# Designing a nanobody against acyl carrier protein

The target, acyl carrier protein: MIDRIRTLLSGHPMIPLDFSALSDDANLYDAGLTSFASVQMMLALEEEFDIEFPEAMLTRRTFASLANIADAVTQITRKAA

The starting nanobody (both chains are numbered sequentially): QVQLQESGGGLVQPGGSLRLSCAASGSIFSNDVMGWYRQAPGKQREPVAISLSKSLQLYAEPVKGRFTISRDNAQNKVYLQMNSLKPEDTAVYYCWLYERKTRPPSWGQGTQVTVSS

Co-folded model of the target and the binder:
Amino acid sequence: MIDRIRTLLSGHPMIPLDFSALSDDANLYDAGLTSFASVQMMLALEEEFDIEFPEAMLTRRTFASLANIADAVTQITRKAA
Amino acid sequence: QVQLQESGGGLVQPGGSLRLSCAASGSIFSNDVMGWYRQAPGKQREPVAISLSKSLQLYAEPVKGRFTISRDNAQNKVYLQMNSLKPEDTAVYYCWLYERKTRPPSWGQGTQVTVSS
């Protein structure tokens, strides 16, 4: 899951982070992620996994690390089942 | 295909105000993501404001407290109210719309805003 997310985001032109250099738990906002880039991440994830993030998950914590993102995507896909 | 057309740009003195409008050729839905980007000469296009829903908006730090994004779904329009304008706000402003069922996003042609004394 995390590796798939890392590959997806590394290719995104509007997300100016080098995800290959970041650990799974690295804080993305500390690495330079902006609130706007986090919206672009959300949209890319919704497209890749065919999901829609609930508004309650649209928090800074949800997008704070690759591990947090993977947990959120996993929760959404499991509840859709 | 939703088409977007910006208007309301122009020349204004520092401290002035402008209201940009973006007319969409199709319906705007409450779950659509819409926003404004700007591009100054020789720079990359950067985000200014994004509306995720009628109750959730994001603003770039340089414009917080000065710019307000709003939407009028009944008229298929998106607005950007720009107050306390500064010379560094000079750019071409682009409207964009992301329909969650339609990919990629739609972009407008841009409207020039020039802030100069």

Every structure and every effect on binding described here is computed rather than measured.

1. The mutant L52V/Y59Q/R103H is predicted to be neutral. In the starting design, our first parent, CDR2 Leu52 rests on target Val39, Tyr59 grazes target Phe36, and CDR3 Arg103 forms a salt bridge with target Glu47. The mutant cannot be placed reliably on the target, so its contacts are unknown. The parent stays.

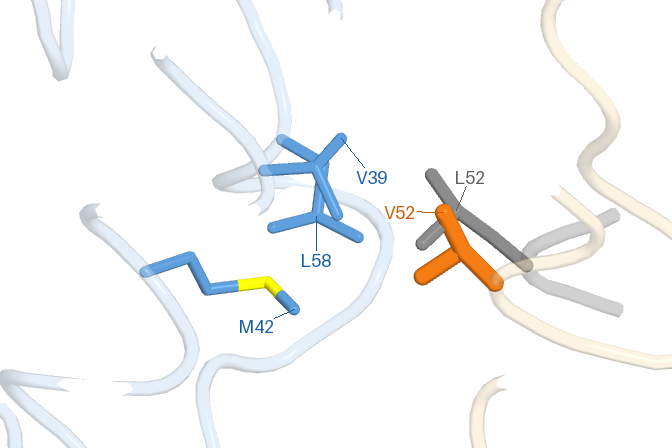
L52V near target Val39, Met42 and Leu58, with the old side chain gray, the new one orange and target residues blue. Throughout, dashed lines are the polar contacts of just the one model drawn; the text goes by what most predictions agree on, which may be fewer bonds.

2. L52I/Y98V/R103H is predicted to strengthen binding. Ile52 keeps the contact with target Val39, and CDR3 Val98 takes over from tyrosine against target Leu43, which CDR1 Val33 now also touches. His103 gives up the salt bridge and finds no lasting partner. Compact aliphatic side chains may suit this hydrophobic helix face, though no single swap can be credited. This mutant becomes the parent.

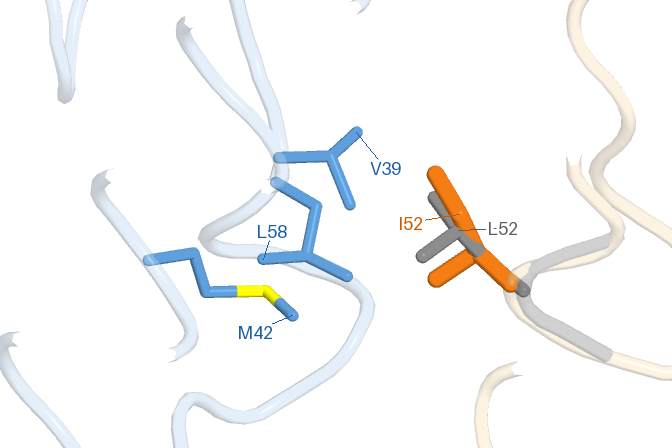
L52I with target Val39, Met42 and Leu58.

3. For S53Y/S55T/L58M, all in CDR2, the predicted effect is neutral. Tyr53 trades serine's hydrogen bond to target Glu55 for packing against target Glu55 and Leu58, while Thr55 preserves its own bond to Glu55. At binder position 58, methionine keeps target Ser35 but exchanges Phe36 for Val39. Binder Arg100 gains target Met42, while Val33 and Trp96 lose target Leu43 and Lys101 loses target Ile51. Gains and losses may cancel, and the parent stays.

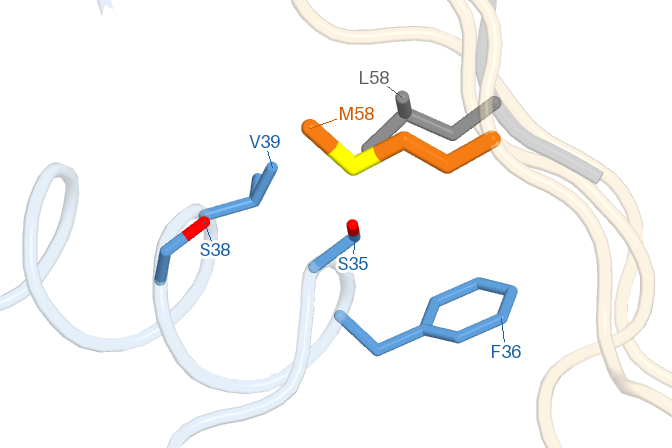
L58M with target Ser35, Phe36, Ser38 and Val39.

4. V33T/S53D/Y59R is predicted to destabilize the complex severely and is discarded. With no dependable model of the mutant, we reason from the parent. Threonine adds a hydroxyl where Val33 meets hydrophobic target Leu43, and aspartate puts a negative charge where Ser53 bonds to target Glu55. Either could be costly. Arg59 replaces a tyrosine that only brushes target Phe36.

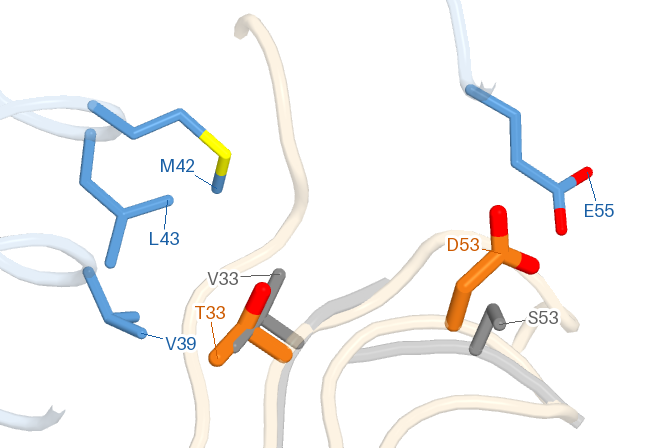
V33T and S53D with target Val39, Met42, Leu43 and Glu55.

5. The calculation disfavors I52M/S53D/V98M, which is dropped. Its binding geometry is uncertain. Flexible methionines replace the branched side chains lying on target Val39 and Leu43, and Asp53 again replaces the partner of target Glu55. Repulsion between carboxylates would fit both Asp53 mutants, although other swaps accompany it each time.

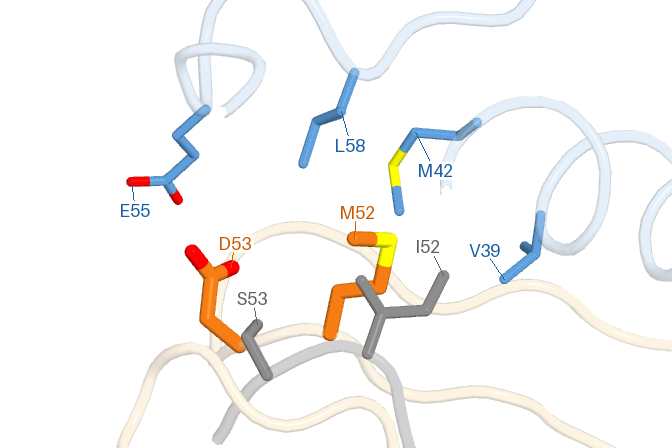
I52M and S53D with target Val39, Met42, Glu55 and Leu58.

6. N31Y/S53Y/R100L is predicted to be deleterious, so the parent stays. In the parent, CDR1 Asn31 hydrogen-bonds to target Glu52 and Ser53 to target Glu55. CDR3 Arg100 forms a salt bridge with target Glu46, lies against Glu52 and bonds to the backbone of Phe53. No clear arrangement emerges for the mutant, but leucine can make neither of arginine's polar interactions. Since Tyr53 was tolerated in mutant 3, suspicion falls more on the other swaps.

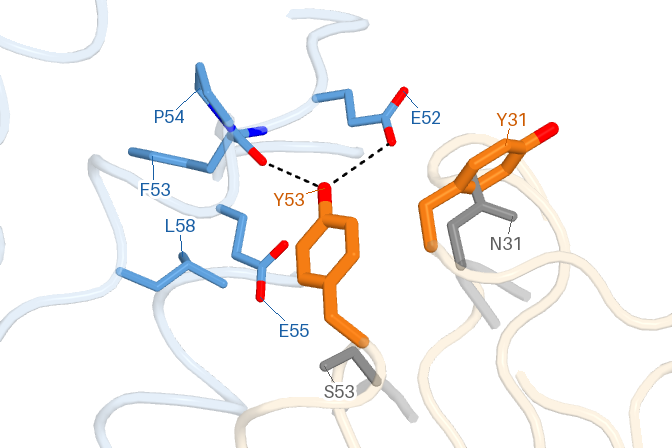
S53Y and N31Y with target Glu52, Phe53, Pro54, Glu55 and Leu58.

7. Weaker binding is predicted for S53A/S55D/R100N, and it is set aside. Although the model cannot settle its position, the chemistry suggests reasons. Ala53 has no hydroxyl for target Glu55, Asp55 brings a like charge toward that same glutamate, and Asn100 lacks the length and charge with which arginine engages target Glu46.

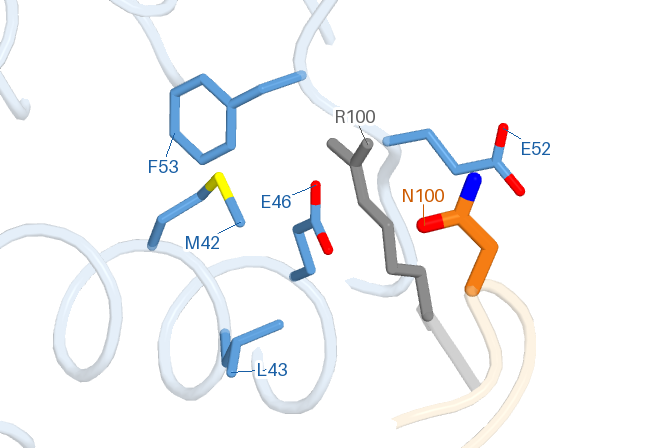
R100N with target Met42, Leu43, Glu46, Glu52 and Phe53.

8. V33M/W96K/K101P is disfavored by the calculation and is not kept. Parent residues Val33 and Trp96 both cover target Leu43, and Lys101 lies along target Ile51 and Glu52. The mutant's contacts are unresolved. A charged Lys96 is plausibly a poor neighbor for leucine, Met33 may crowd the site, and Pro101 may restrict the CDR3 backbone.

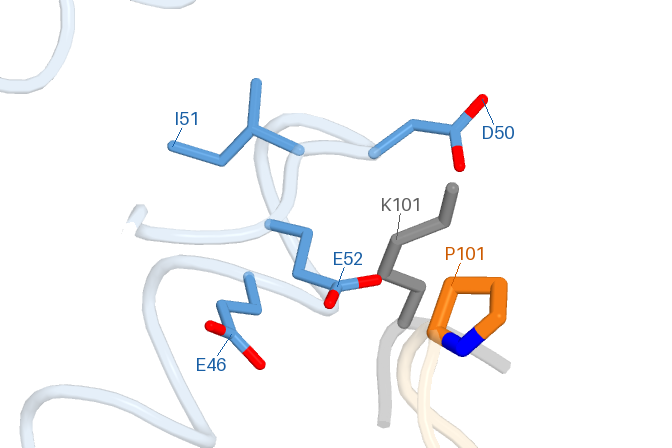
K101P, overlaid on the parent's pose, with target Glu46, Asp50, Ile51 and Glu52.

9. F29I/L56I/P104R is predicted to stabilize the complex. CDR2 Ile56 sits against target Glu55 and Leu58, which leucine only skimmed. Positions 29 in CDR1 and 104 in CDR3 make no persistent contact before or after. Binder His103 gains packing on target Glu46 and a hydrogen bond to Asp50, while binder Leu58 leaves target Phe36 and Lys101 leaves target Ile51 and Glu52. Closer CDR2 packing or a shifted CDR3 could explain the gain. This is the new parent.

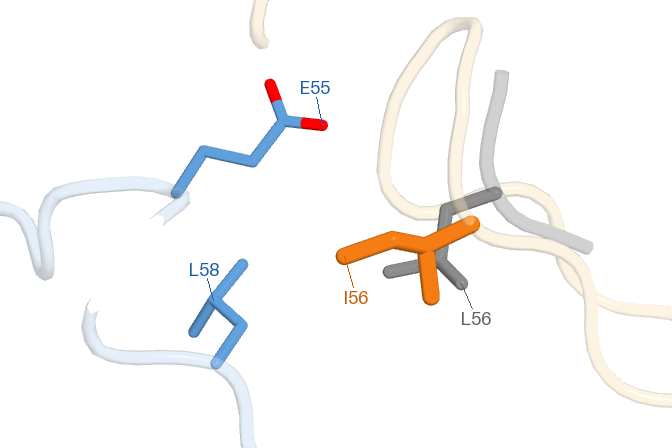
L56I with target Glu55 and Leu58.

10. L58W/R100I/H103I is predicted to be strongly deleterious and is rejected. No trustworthy complex is obtained. Isoleucines cannot reproduce the salt bridge from Arg100 to target Glu46 or the hydrogen bond from His103 to target Asp50, so this acidic patch probably loses its polar partners. Tryptophan may also be too bulky where binder Leu58 meets target Ser35.

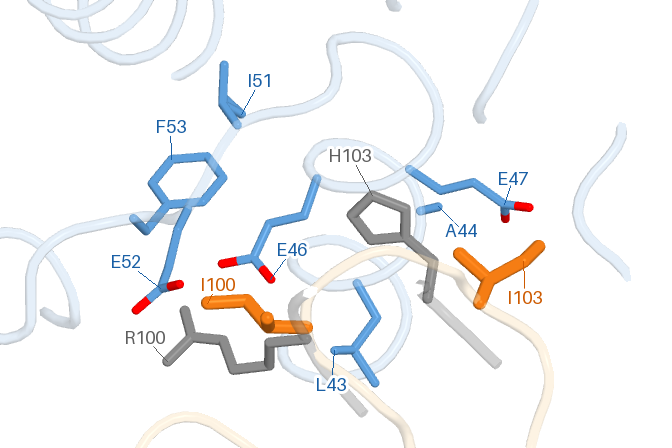
H103I and R100I, overlaid on the parent's pose, with target Leu43, Ala44, Glu46, Glu47, Ile51, Glu52 and Phe53.

11. S53R/S55N/Y59E is predicted to weaken binding, and the parent stays. Arg53 forms a salt bridge with target Glu55, but Asn55 loses serine's hydrogen bond to it. Glu59, like tyrosine, scarcely reaches target Phe36. Binder Leu58 regains Phe36, and His103 bonds to the backbone of target Glu46. These contacts do not explain the decline: a new salt bridge is no guarantee of improvement.

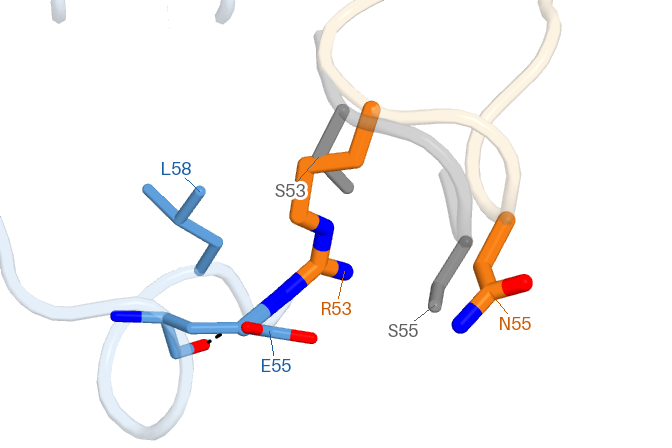
S53R and S55N with target Glu55 and Leu58.

12. The calculation favors I52V/S53T. Val52 touches target Val39 and Met42, just as isoleucine does in the parent. Thr53 retains the hydrogen bond to target Glu55 and also packs against it, presumably because threonine supplies a methyl group alongside its hydroxyl. Both swaps are carried into the new parent.

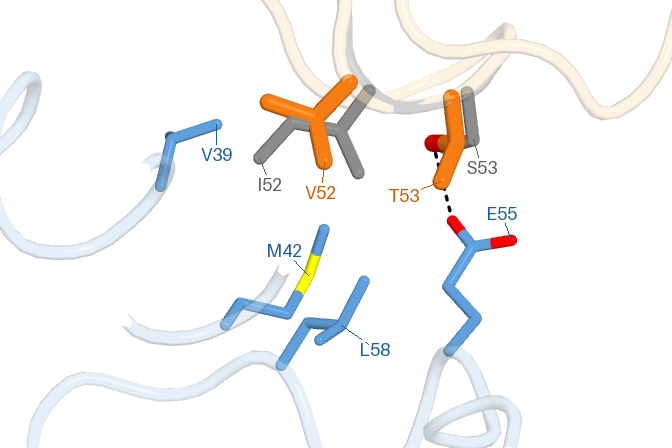
I52V and S53T with target Val39, Met42, Glu55 and Leu58.

13. D32S/M34V/P105E is predicted to be beneficial and becomes the parent. None of these positions, in CDR1 and CDR3, holds a stable contact with the target before or after. Elsewhere, binder Ser55 gains a hydrogen bond to target Glu55, and framework Tyr37 loses contact with target Met14. The effect may be indirect, through loop shape, but the contacts leave its cause open.

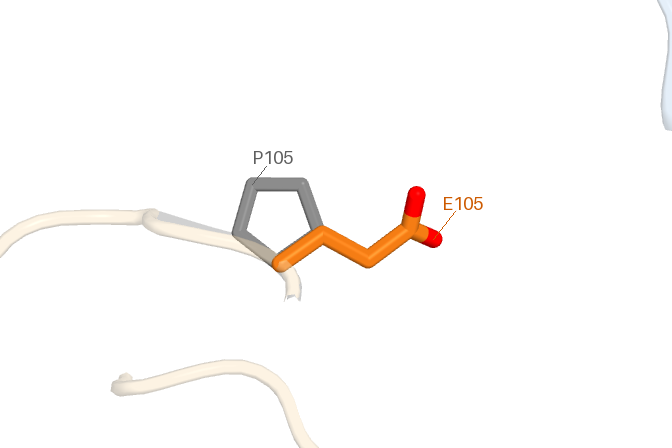
P105E, with no target residue near enough to draw.

14. V52I/S55A/K101S is predicted to leave binding about the same. Ile52 covers target Val39 and Met42 as valine does. Ala55 forfeits the hydrogen bond to target Glu55, position 101 stays clear of the target, and binder Leu58 picks up target Phe36. The bond from Ser55 appears dispensable, unless something compensates for it. The parent is retained.

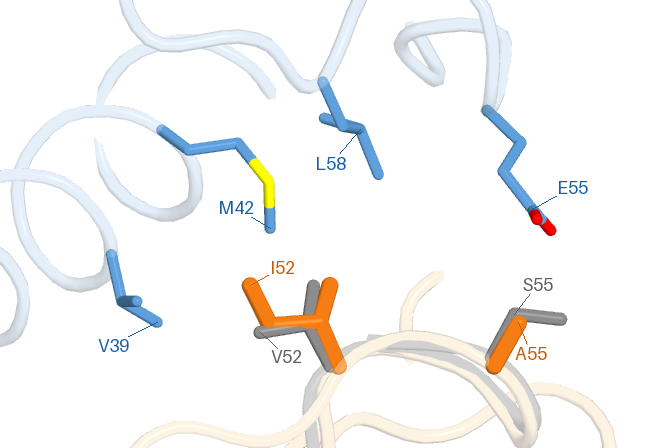
V52I and S55A with target Val39, Met42, Glu55 and Leu58.

15. The CDR3 mutant E99Q/K101S is predicted to be neutral and is not adopted. Neither position maintains a target contact in parent or mutant. The swaps remove one negative and one positive charge, so net charge is unchanged too, which is consistent with the lack of effect.

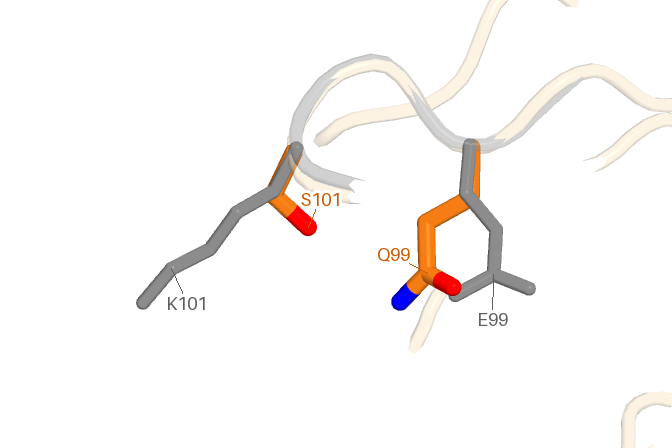
K101S and E99Q, with no target residue near enough to draw.

16. T53R/I56L/R100Q is predicted to weaken binding greatly, and the parent stays. Gln100 keeps only a hydrogen bond to target Glu46. Arg53 takes over the salt bridge to Glu46 and the bond to the target Phe53 backbone; it packs against target Glu55 and Leu58 but lacks threonine's hydrogen bond to Glu55. Leu56 holds target Leu58 and loses Glu55. An arginine reaching in from CDR2 seems unable to make up for these losses.

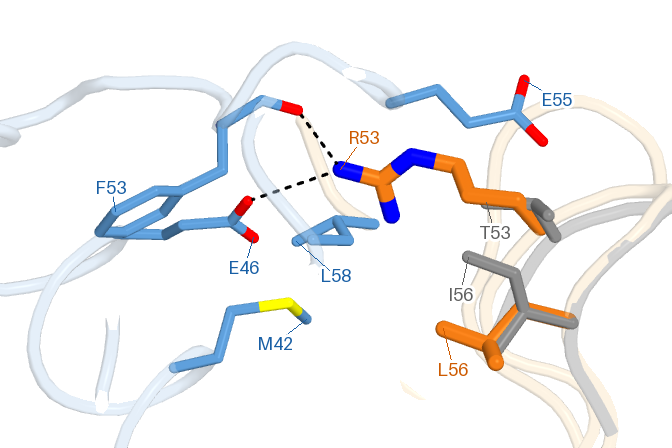
T53R and I56L with target Met42, Glu46, Phe53, Glu55 and Leu58.

17. The calculation is indifferent to S55A/K101S, so the parent stands. Ser101, like lysine, has no regular target partner. Ala55 hardly touches target Glu55, and Thr53 also loses its bond to that residue, suggesting that neither hydrogen bond is essential. This mutant differs from mutant 14 only at position 52, so valine and isoleucine look interchangeable there. That hints that Thr53 supplied the gain in mutant 12, perhaps through packing.

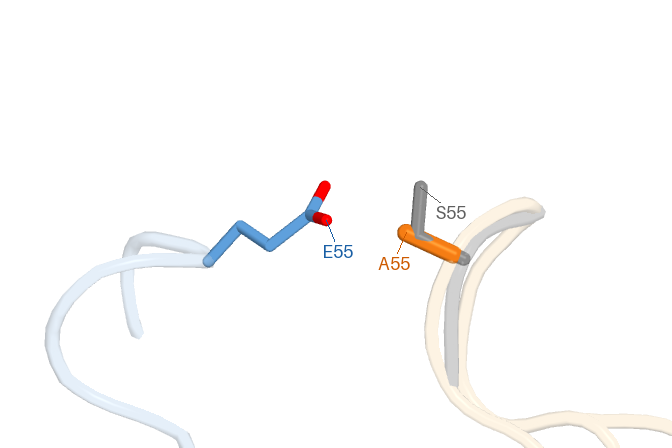
S55A with target Glu55.

The best design overall is mutant 13, which carries F29I/D32S/M34V/L52V/S53T/L56I/Y98V/R103H/P104R/P105E. It is predicted to bind far better than the starting nanobody, with moderate confidence in the modelled interface.

Its sequence is: QVQLQESGGGLVQPGGSLRLSCAASGSIISNSVVGWYRQAPGKQREPVAISVTKSIQLYAEPVKGRFTISRDNAQNKVYLQMNSLKPEDTAVYYCWLVERKTHRESWGQGTQVTVSS

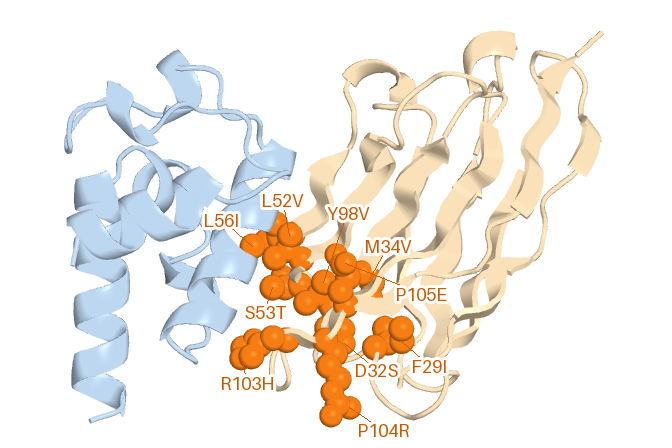
The final complex, with the target pale blue, the binder pale orange and side chains that differ from the start as orange spheres.

What does this target want from a binder? On its hydrophobic helix face, the predictions favor nonpolar cover. Binder Val33, Trp96 and Val98 surround target Leu43, and valine or isoleucine at binder position 52 meets target Val39 and Met42. Binder Pro47, Ile50 and Ala60 rest on target Phe36, binder Leu58 lies on target Ser35, and Tyr37 hydrogen-bonds to target Gln40. Of these, positions 37, 47, 50 and 60 were never varied.

At the acidic patch, the predictions favor binder Arg100, which engages target Glu46, Glu52 and the Phe53 backbone. Every mutant replacing it fares worse, though each carries other swaps. Binder His103 adds packing on target Glu46 and Glu47 and a hydrogen bond to Asp50. Around target Glu55 and Leu58, the preferred binder residues are the β-branched Thr53 and Ile56. Position 55 tolerates serine, threonine or alanine, and position 101 accepts serine.

The calculations argue against aspartate at binder positions 53 or 55, arginine at 53, polar or charged replacements at 33 and 96, and tryptophan at 58. Because these swaps always came in combination, each is a caution rather than an isolated effect.